A nanobody against a deoxynucleoside kinase-like protein

The target was deoxynucleoside kinase-like isoform X1 from Paramacrobiotus metropolitanus: MSPPIVIIEGNIGCGKSNLLQYLKTDSRIQVFEEPIELWTTKDNKNLLELMYKEPQLYSFDFQNLVMESMMTQRQRPESGKVVVFERSIFSARYVFAENLYHNKMLTNQEHEQLNQQFKENVLQHHPVNLIIYMRVDVETLQNRIARRGRKEEASVTKTYIEQLNHLYDNWLLRKHFPAPCPISTVDATMVSGNLYPYVKEKVLRAIL

The starting binder was this nanobody: EVQLVESGGGLVQAGGSLRLSCVASGIDSGLDFMAWYRQPPGNERDWVATIWGERLLYADSVKGRFTVSRDNAKNTLYLQMNSLEPEDTATYYCWDEIEEIWGQGTLVTVSS

In silico complex, binder last:
């Protein structure tokens, strides 16, 4: 019997990392984070950095790596737990690759090849029980990204963050693309003492 | 060639019912990743309902009134619409996520 799967979605800088650390403290929860180390080291390349610096040259290779690595990493969710994914092939397709295509950082052929791979991965993907959309306003996102100091994000612009926020809203609020499961939207602009316990309660209730 | 063909639209009085069909041709796999959308006159396409594997999902505006079902033997997706309201007036489209194609649409007009 497959374990219940919950996906945490949100824009760059929305606070997923701190939430995931909180969730890991509960032994009933298994967390698969984005495999950032792989994206920054595979074949002795930092493809995340290259993609941000030269998106016309590296976006296709980076998006392939993202989708492949997420599917490989997440093949065997642990039975007896609630399994949490940091983002997904769905956000890779509907938000990040879609944005790159709209900005002409992917050719028509590259976009179509990524879409074909996505379709194959949808057929193989474990059933998903819930998506939690951690929604944060753009100004707060920019401040959080600046304080985080990840060197690969040094060139992330307000415009880029706005575009991703719009695409997330189009997918998860306006349903421009279908979602694979129910969506729970959480206002994560203000981190209060109740935010993380509230989100954990939603994660654990996905069992039901 | 893969095609989606909607039918069953028409004029109906408020409170009435209609059943829409979406026949998929050229697809041998099941109807596992499909959706219904609608486009009211002069407006953008709105999501109505989704089949995603075994899961059925509905927009709040139609929950309890509309039901999605499928008949894989006939390669047909259905939308049963009950308790229709004038705001349900739209062209209804089916969408296949795997093939990324739309049907041509079928017009539903709900009169008061």
């Amino acid at each position: 019997m497959s374990p219940p799967i919950v996906i945490i979605e949100g824009n760059i800088g929305c606070g997923k990392s701190n939430l995931l650390q909180y969730l890991k403290t509960d032994s009933r929860i298994q967390v698969f984070e984005e495999p950032i180390e792989l994206w920054t080291t595979k074949d002795n390349k930092n493809l995340l950095e290259l993609m941000y610096k030269e998106p016309q040259l590296y976006s296709f290779d980076f998006q392939n790596l993202v989708m492949e690595s997420m599917m490989t990493q997440r093949q065997r969710p642990e039975s007896g737990k609630v399994v949490v994914f940091e983002r997904s092939i769905f956000s890779a397709r509907y938000v990040f690759a879609e944005n790159l295509y709209h900005n002409k950082m992917l050719t028509n052929q590259e976009h179509e090849q990524l879409n074909q791979q996505f379709k194959e991965n949808v057929l193989q993907h474990h059933p998903v029980n819930l998506i939690i959309y951690m929604r944060v306003d753009v100004e707060t996102l920019q401040n959080r990204i600046a304080r985080r100091g990840r060197k690969e994000e040094a060139s992330v612009t307000k415009t880029y963050i706005e575009q991703l926020n719009h695409l997330y809203d189009n997918w998860l609020l306006r349903k421009h693309f279908p979602a694979p499961c129910p969506i729970s939207t959480v206002d994560a602009t203000m981190v209060s003492g109740n935010l993380y316990p509230y989100v954990k309660e939603k994660v654990l209730r996905a069992i039901l | 060639e893969v095609q989606l063909v909607e039918s069953g639209g028409g004029l109906v009085q408020a409170g009435g019912s209609l059943r829409l069909s979406c026949v998929a041709s050229g697809i041998d796999s099941g109807l596992d990743f499909m959706a219904w959308y609608r486009q009211p006159p002069g407006n953008e396409r709105d999501w109505v309902a989704t089949i995603w594997g075994e899961r059925l999902l509905y927009a709040d505006s139609v929950k309890g009134r509309f039901t999605v079902s499928r008949d894989n033997a006939k390669n047909t997706l259905y939308l049963q619409m009950n308790s229709l309201e004038p705001e349900d007036t739209a062209t209804y489209y089916c969408w296949d996520e795997i093939e990324e194609i739309w049907g041509q649409g079928t017009l539903v007009t709900v009169s008061s």

Residues are numbered sequentially along each chain, not by an antibody scheme. No binding was measured; every structure and effect here is a computed prediction.

The site on the target combined a helical face, including Arg93, Tyr94, Lys119, Val122 and Leu123, with a proline-rich loop running from Lys175 to Pro182. The binder's CDR1 and CDR3 lay mainly against the helices, while CDR2 and the framework met the loop. Each mutant was built on the best design so far, the reference, and compared with it.

We begin with F33Q/E97Q/I98F. The binder's Phe33, in CDR1, and Ile98, in CDR3, rested on target Val122 and Leu123, while its Glu97 hydrogen-bonded to Tyr94. As for this mutant, it ended up binding worse in the prediction. Gln33 bonded to the backbone of target Val122, Gln97 kept the Tyr94 bond, and Phe98 lay on Lys119 and Leu123, but the pose shifted. No single change could be blamed.

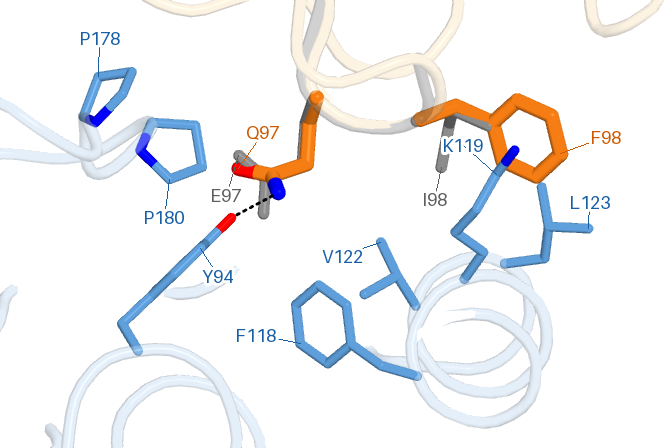
E97Q and I98F near target Tyr94, Lys119 and Leu123, with the old binder laid onto the new pose; old side chains are gray, new ones orange and target residues blue. Here and below, any dashes link polar atoms that lie close in one sampled model; a bond that most other predictions lack is treated as absent in the text.

Next came I98P. Besides its side-chain contacts, the binder's Ile98 made a backbone hydrogen bond to target Lys119. The I98P variant was predicted to bind far worse. It had no reliable pose, so there were no new contacts to read. Proline lacks a backbone NH and restricts a loop's shape, which this version of CDR3 may not have tolerated.

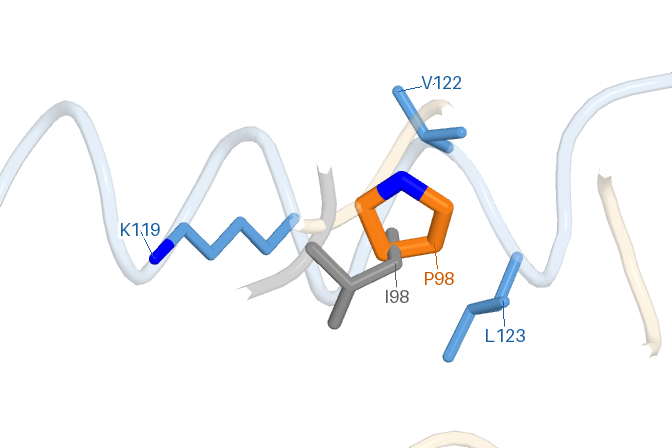
I98P beside target Lys119, Val122 and Leu123.

D32Y changed a CDR1 aspartate that had no consistent contact with the target. It left the binder's predicted hold about as it was. Tyr32 reached target Leu123, but the binder's Phe33 lost that same residue, so one contact may simply have replaced another. The change was not kept.

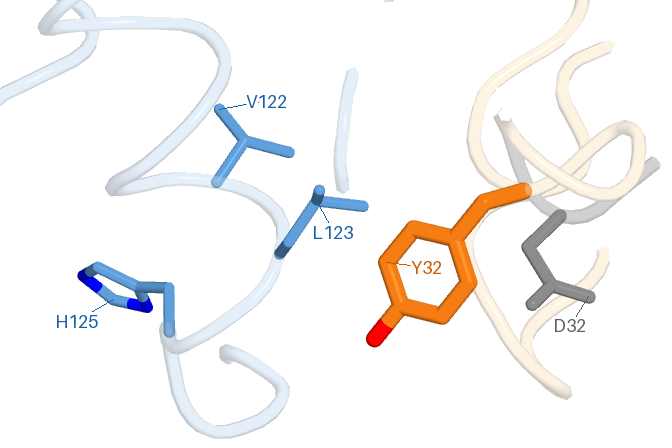
D32Y beside target Val122, Leu123 and His125.

E97I replaced the CDR3 glutamate that lay against target Tyr94 and hydrogen-bonded to it. Predicted affinity increased relative to the reference. Ile97 gave up Tyr94 and rested on target Pro178. Burying a carboxylate means stripping away its water, so a hydrocarbon side chain probably suited this spot better, even without the bond. This mutant became the reference.

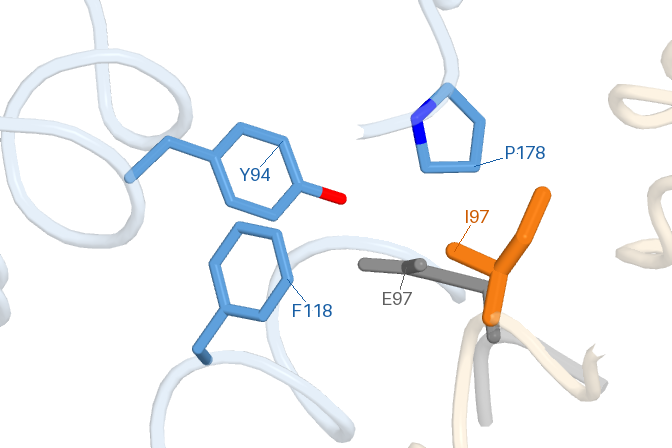
E97I among target Tyr94, Phe118 and Pro178.

S29Y/L57W/I98P touched all three CDRs. The binder's Ser29 had no stable contact, Leu57 lay on target Cys181 and Pro182, and Ile98 met Lys119 and Val122. This mutant ended up binding better, as modelled, and all three changes were carried forward. Tyr29 reached target Lys119 and Leu123, Trp57 extended its contacts to Pro180, and Pro98 sat on Val122 and Leu123. The added aromatic surface may have helped, though the credit could not be divided. Notice that the proline that had failed alone was accommodated among different neighbours.

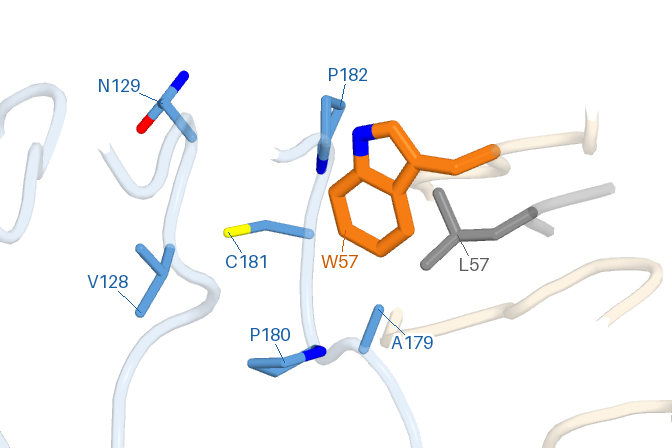
L57W beside target Pro180, Cys181 and Pro182.

Then came W52N/W57M/E100Q. In CDR2, Trp52 covered target Phe90, His125 through Val128, and Pro180, while Trp57 covered Pro180 through Pro182. In CDR3, Glu100 formed a salt bridge with target Arg93. The variant was expected to bind far worse. Asn52 retained only Pro127, Met57 lost Pro180 while reaching Asn129, and Gln100 lay on Tyr94 and Phe118 without the bridge. Removing both large rings may have been costly, but their effect was not isolated.

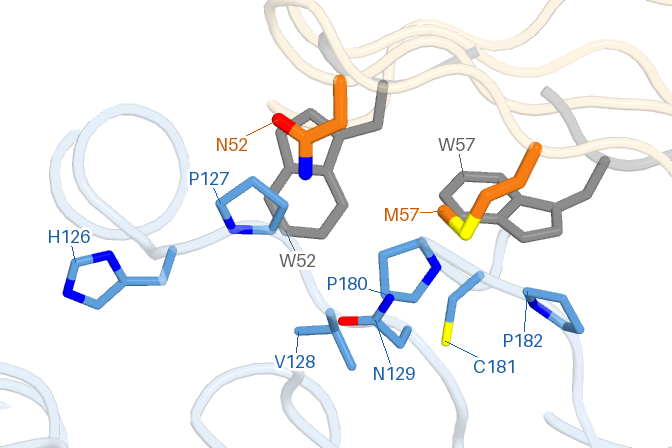
W52N and W57M near target Pro127, Asn129, Cys181 and Pro182.

In Y29F/F33L/P98L, the original binder residues were Tyr29 on target Lys119 and Leu123, Phe33 on Phe90, Val122 and Pro180, and Pro98 on Val122 and Leu123. The changes left the computed hold far looser. Phe29 and Leu98 still met the helix, whereas Leu33 only grazed Val122 and Pro180. A shorter reach at 33 or a more flexible CDR3 could each have contributed.

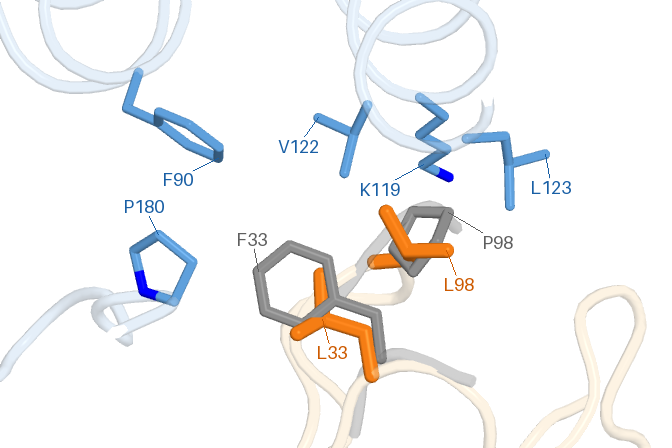
P98L and F33L near target Phe90, Val122, Leu123 and Pro180.

Y29F alone removed just the hydroxyl from the CDR1 tyrosine lying on target Lys119 and Leu123. Predicted affinity decreased. Phe29 kept Leu123 but lost Lys119, and the binder's Arg55 lost a hydrogen bond to target Asn129. The polar tip may suit the lysine's surroundings, although phenylalanine had reached that lysine in the preceding mutant, so the explanation remained tentative.

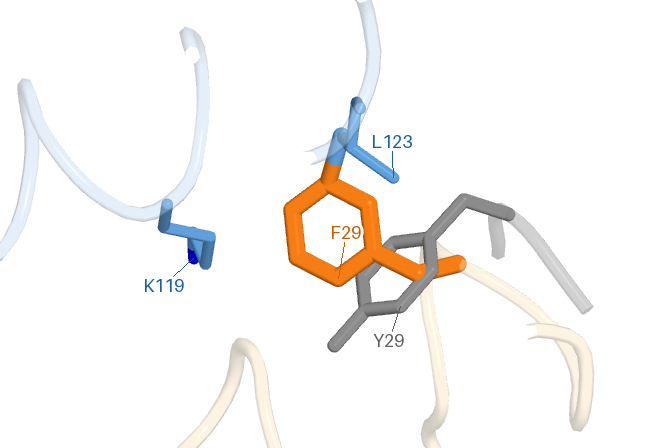
Y29F beside target Lys119 and Leu123.

E100T changed the CDR3 glutamate that touched target Phe118 and paired with Arg93. Here the binder ended up with better predicted binding. Thr100 hydrogen-bonded to target Tyr94 and lay against both that ring and Phe177. A short, neutral side chain with a hydroxyl apparently fitted these aromatic residues well enough to outweigh the lost salt bridge. This became the reference.

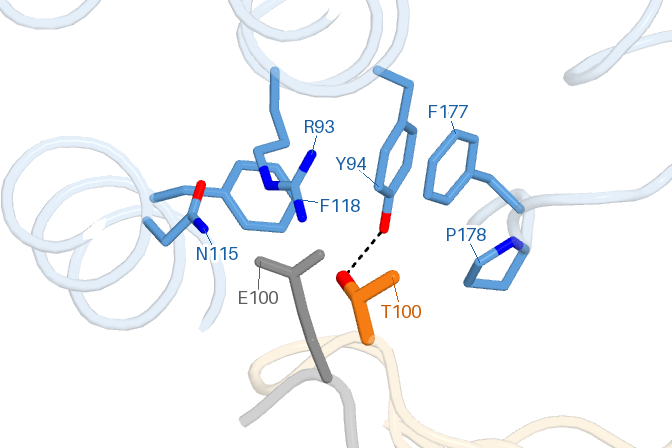
E100T among target Arg93, Tyr94, Phe118 and Phe177.

E99R reversed the charge of the neighbouring binder residue, a glutamate that formed a salt bridge with target Lys119. The E99R variant bound far worse, according to the prediction. Arg99 still lay against the lysine, now bringing positive charges together. The likely cause was attraction turned into repulsion.

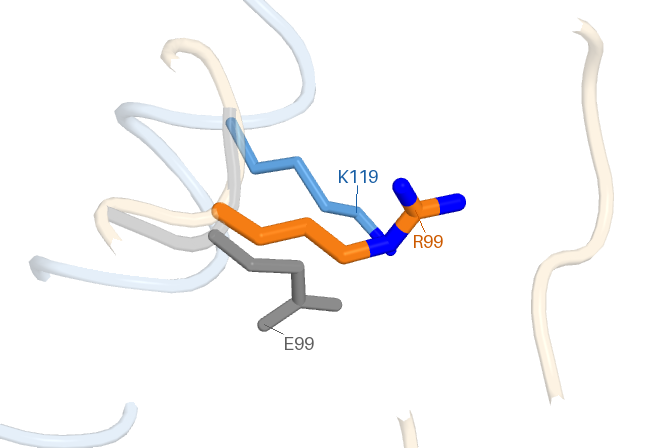
E99R beside target Lys119.

P98F returned to the CDR3 proline, which now rested on target Lys119, Val122 and Leu123. It left the modelled hold far looser. Phe98 touched all of these and Phe118 too, but the pose shifted, and the binder's Tyr37 lost its backbone bond to target Ala179. Extra bulk, or the loss of proline's constraint, may have unseated the binder.

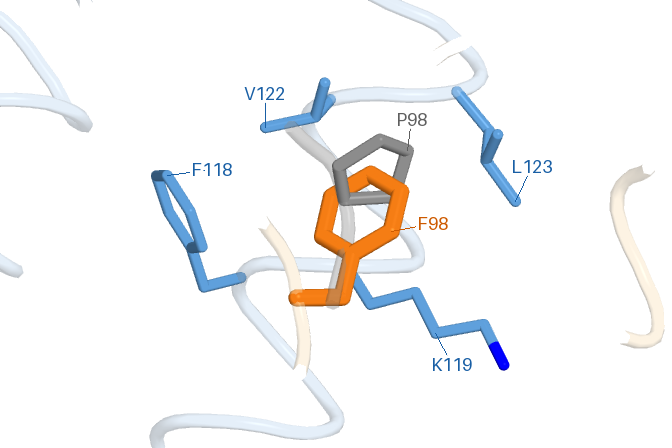
P98F against target Phe118, Lys119, Val122 and Leu123.

P98I restored the starting residue in place of the proline on that same stretch of target helix. Predicted affinity fell far below the reference. Ile98 touched the same target residues, so its own contacts did not explain the drop. Elsewhere, the binder's Tyr29, Tyr37 and Trp57 lost contacts, suggesting that the surrounding interface had come to depend on the proline's shape.

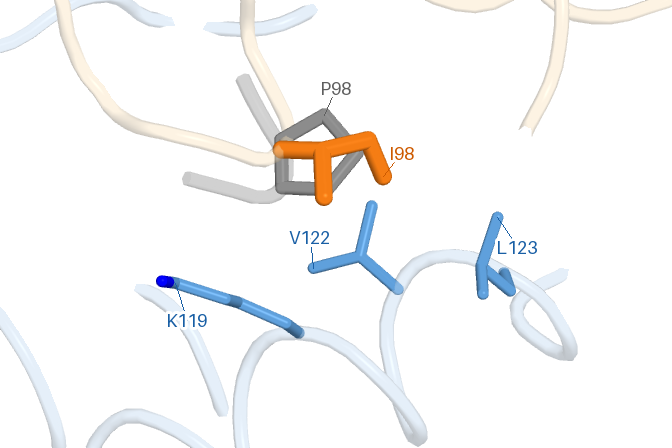
P98I against target Lys119, Val122 and Leu123.

P98S put a small polar residue where the proline met target Lys119, Val122 and Leu123. As for this mutant, the prediction had it binding far worse. Ser98 kept only Lys119. With larger and smaller replacements both failing, proline probably supplied a fixed backbone as well as a compact nonpolar surface.

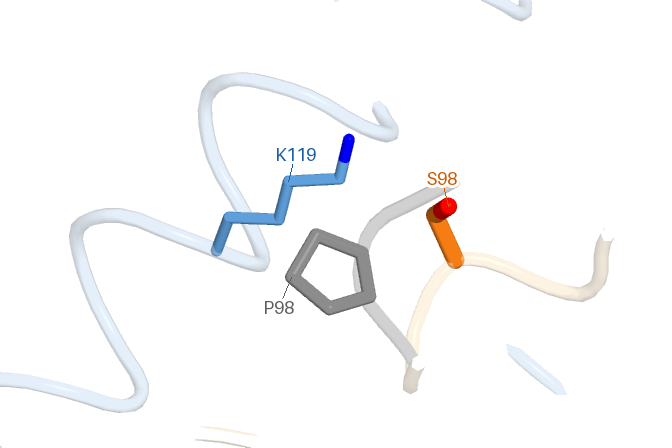
P98S beside target Lys119, with the old binder laid onto the new pose.

R55S shortened a CDR2 arginine that lay against target Pro127. The variant was predicted to bind about equally well. Ser55 kept that contact, suggesting that neither the length nor the charge of arginine mattered much here. The reference retained Arg55.

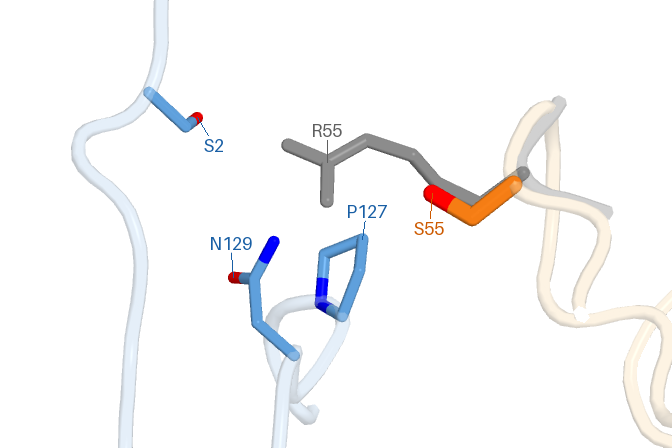
R55S near target Ser2, Pro127 and Asn129.

W52L replaced the CDR2 tryptophan that touched target Phe90, Val122, Pro127 and Pro180 and bonded to the backbone of His125. It left the expected hold about where it had been. Leu52 kept only Pro127, but the binder's Phe33 picked up Phe90 and Pro180, perhaps compensating. A residue with many contacts had proved replaceable, though the reference kept Trp52.

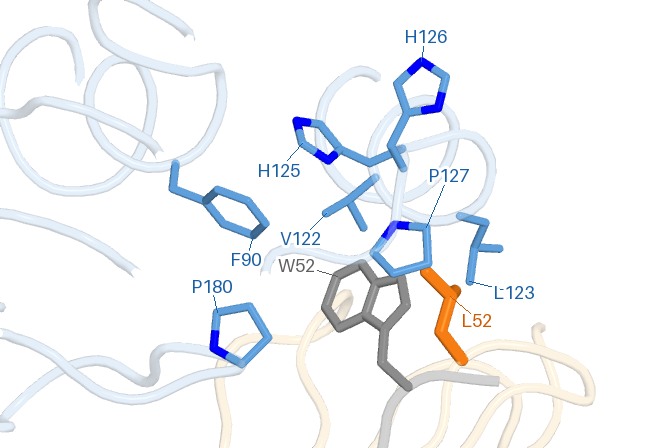
W52L near target Phe90, His125, Pro127 and Pro180.

Y29H/F33Y/P98R changed three binder residues that all touched target Leu123, with Tyr29 and Pro98 also meeting Lys119. Computed affinity decreased sharply. All the replacements still reached Leu123, but His29 lost Lys119, and Arg98 lay against that lysine and the nonpolar Val122. Losing the proline could have been enough, given the single changes there, although this mutant did not separate the causes.

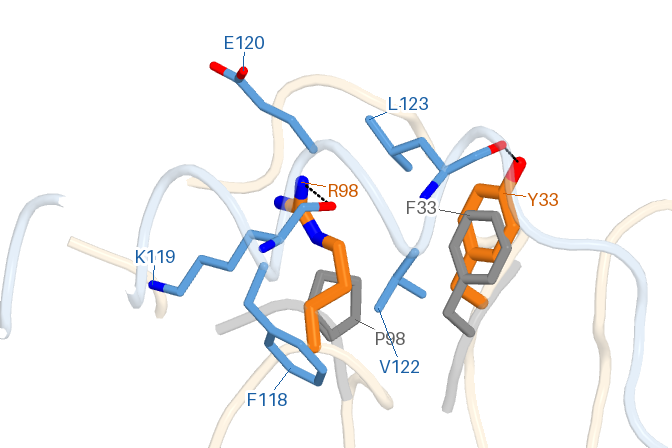
P98R and F33Y near target Lys119, Val122 and Leu123.

I97Q put an amide in place of the CDR3 isoleucine resting on target Pro178. The binder ended up with far worse predicted binding. No trustworthy pose emerged, so the contacts offered no explanation, but the result agreed with a preference for a nonpolar residue here.

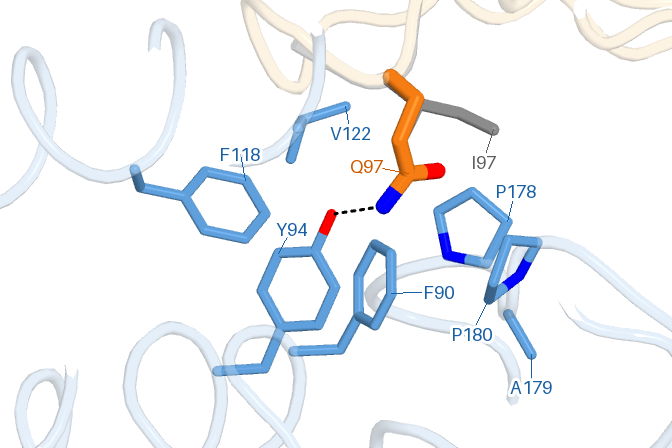
I97Q near target Phe90, Tyr94 and Pro178.

F33V/R55S/I97Q combined that change with two others. The binder's Phe33 had touched target Leu123, Arg55 had touched Pro127, and Ile97 had touched Pro178. The variant was modelled as binding worse. Val33 met Val122, Ser55 only brushed Pro127, and Gln97 settled among Phe90, Val122 and Pro180, hydrogen-bonding to Tyr94 and the Pro178 backbone. The smaller valine may have made room for glutamine, yet even with those bonds the mutant fell short.

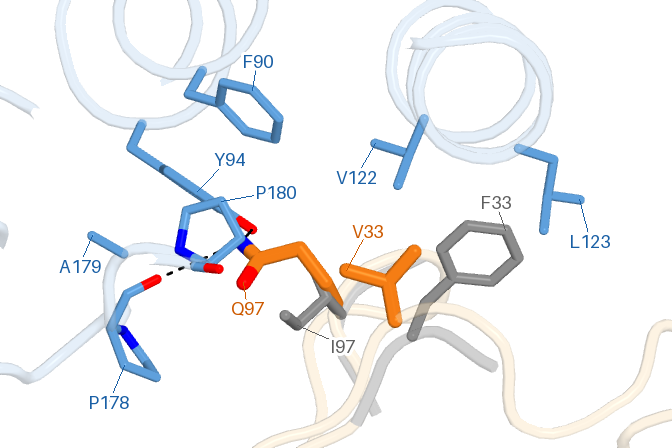
I97Q and F33V among target Phe90, Tyr94, Val122 and Pro178.

The best design overall therefore carried S29Y/L57W/E97I/I98P/E100T. It was predicted to bind far better than the start, with a confidently modelled interface.

Its sequence was: EVQLVESGGGLVQAGGSLRLSCVASGIDYGLDFMAWYRQPPGNERDWVATIWGERLWYADSVKGRFTVSRDNAKNTLYLQMNSLEPEDTATYYCWDIPETIWGQGTLVTVSS

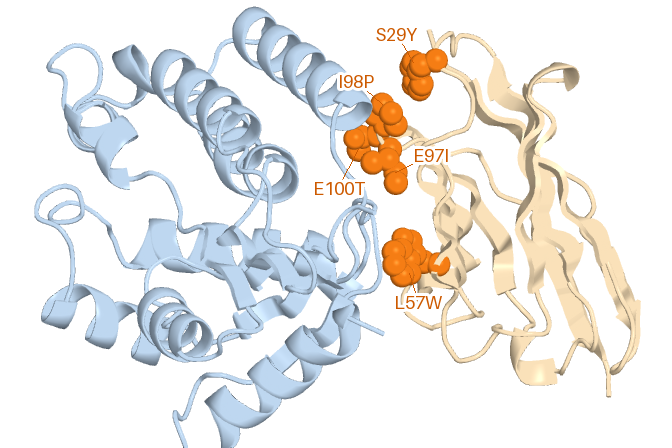
The final complex, with the target pale blue, the binder pale orange and the side chains that differ from the start as orange spheres.

So what did this target want? The predictions favored a CDR3 with four distinct jobs: nonpolar Ile97 on target Pro178, rigid Pro98 on Val122 and Leu123, acidic Glu99 facing Lys119, and a small hydroxyl-bearing Thr100 against Tyr94 and Phe177. The proline was favored only in the company of the other changes.

Around that core, the predictions preferred tyrosine to phenylalanine at binder position 29, over target Lys119 and Leu123. The binder's Phe33 touched Leu123, while Tyr37, Trp47, Trp57 and Trp95 laid aromatic rings along the target's proline-rich loop, though none was tested alone. Binder positions 32, 52 and 55 each tolerated the single change tried.

The predictions argued against a positive charge at 99, glutamate or glutamine at 97, and replacing Pro98 once its neighbours were in place. More contacts or hydrogen bonds did not by themselves improve predicted binding.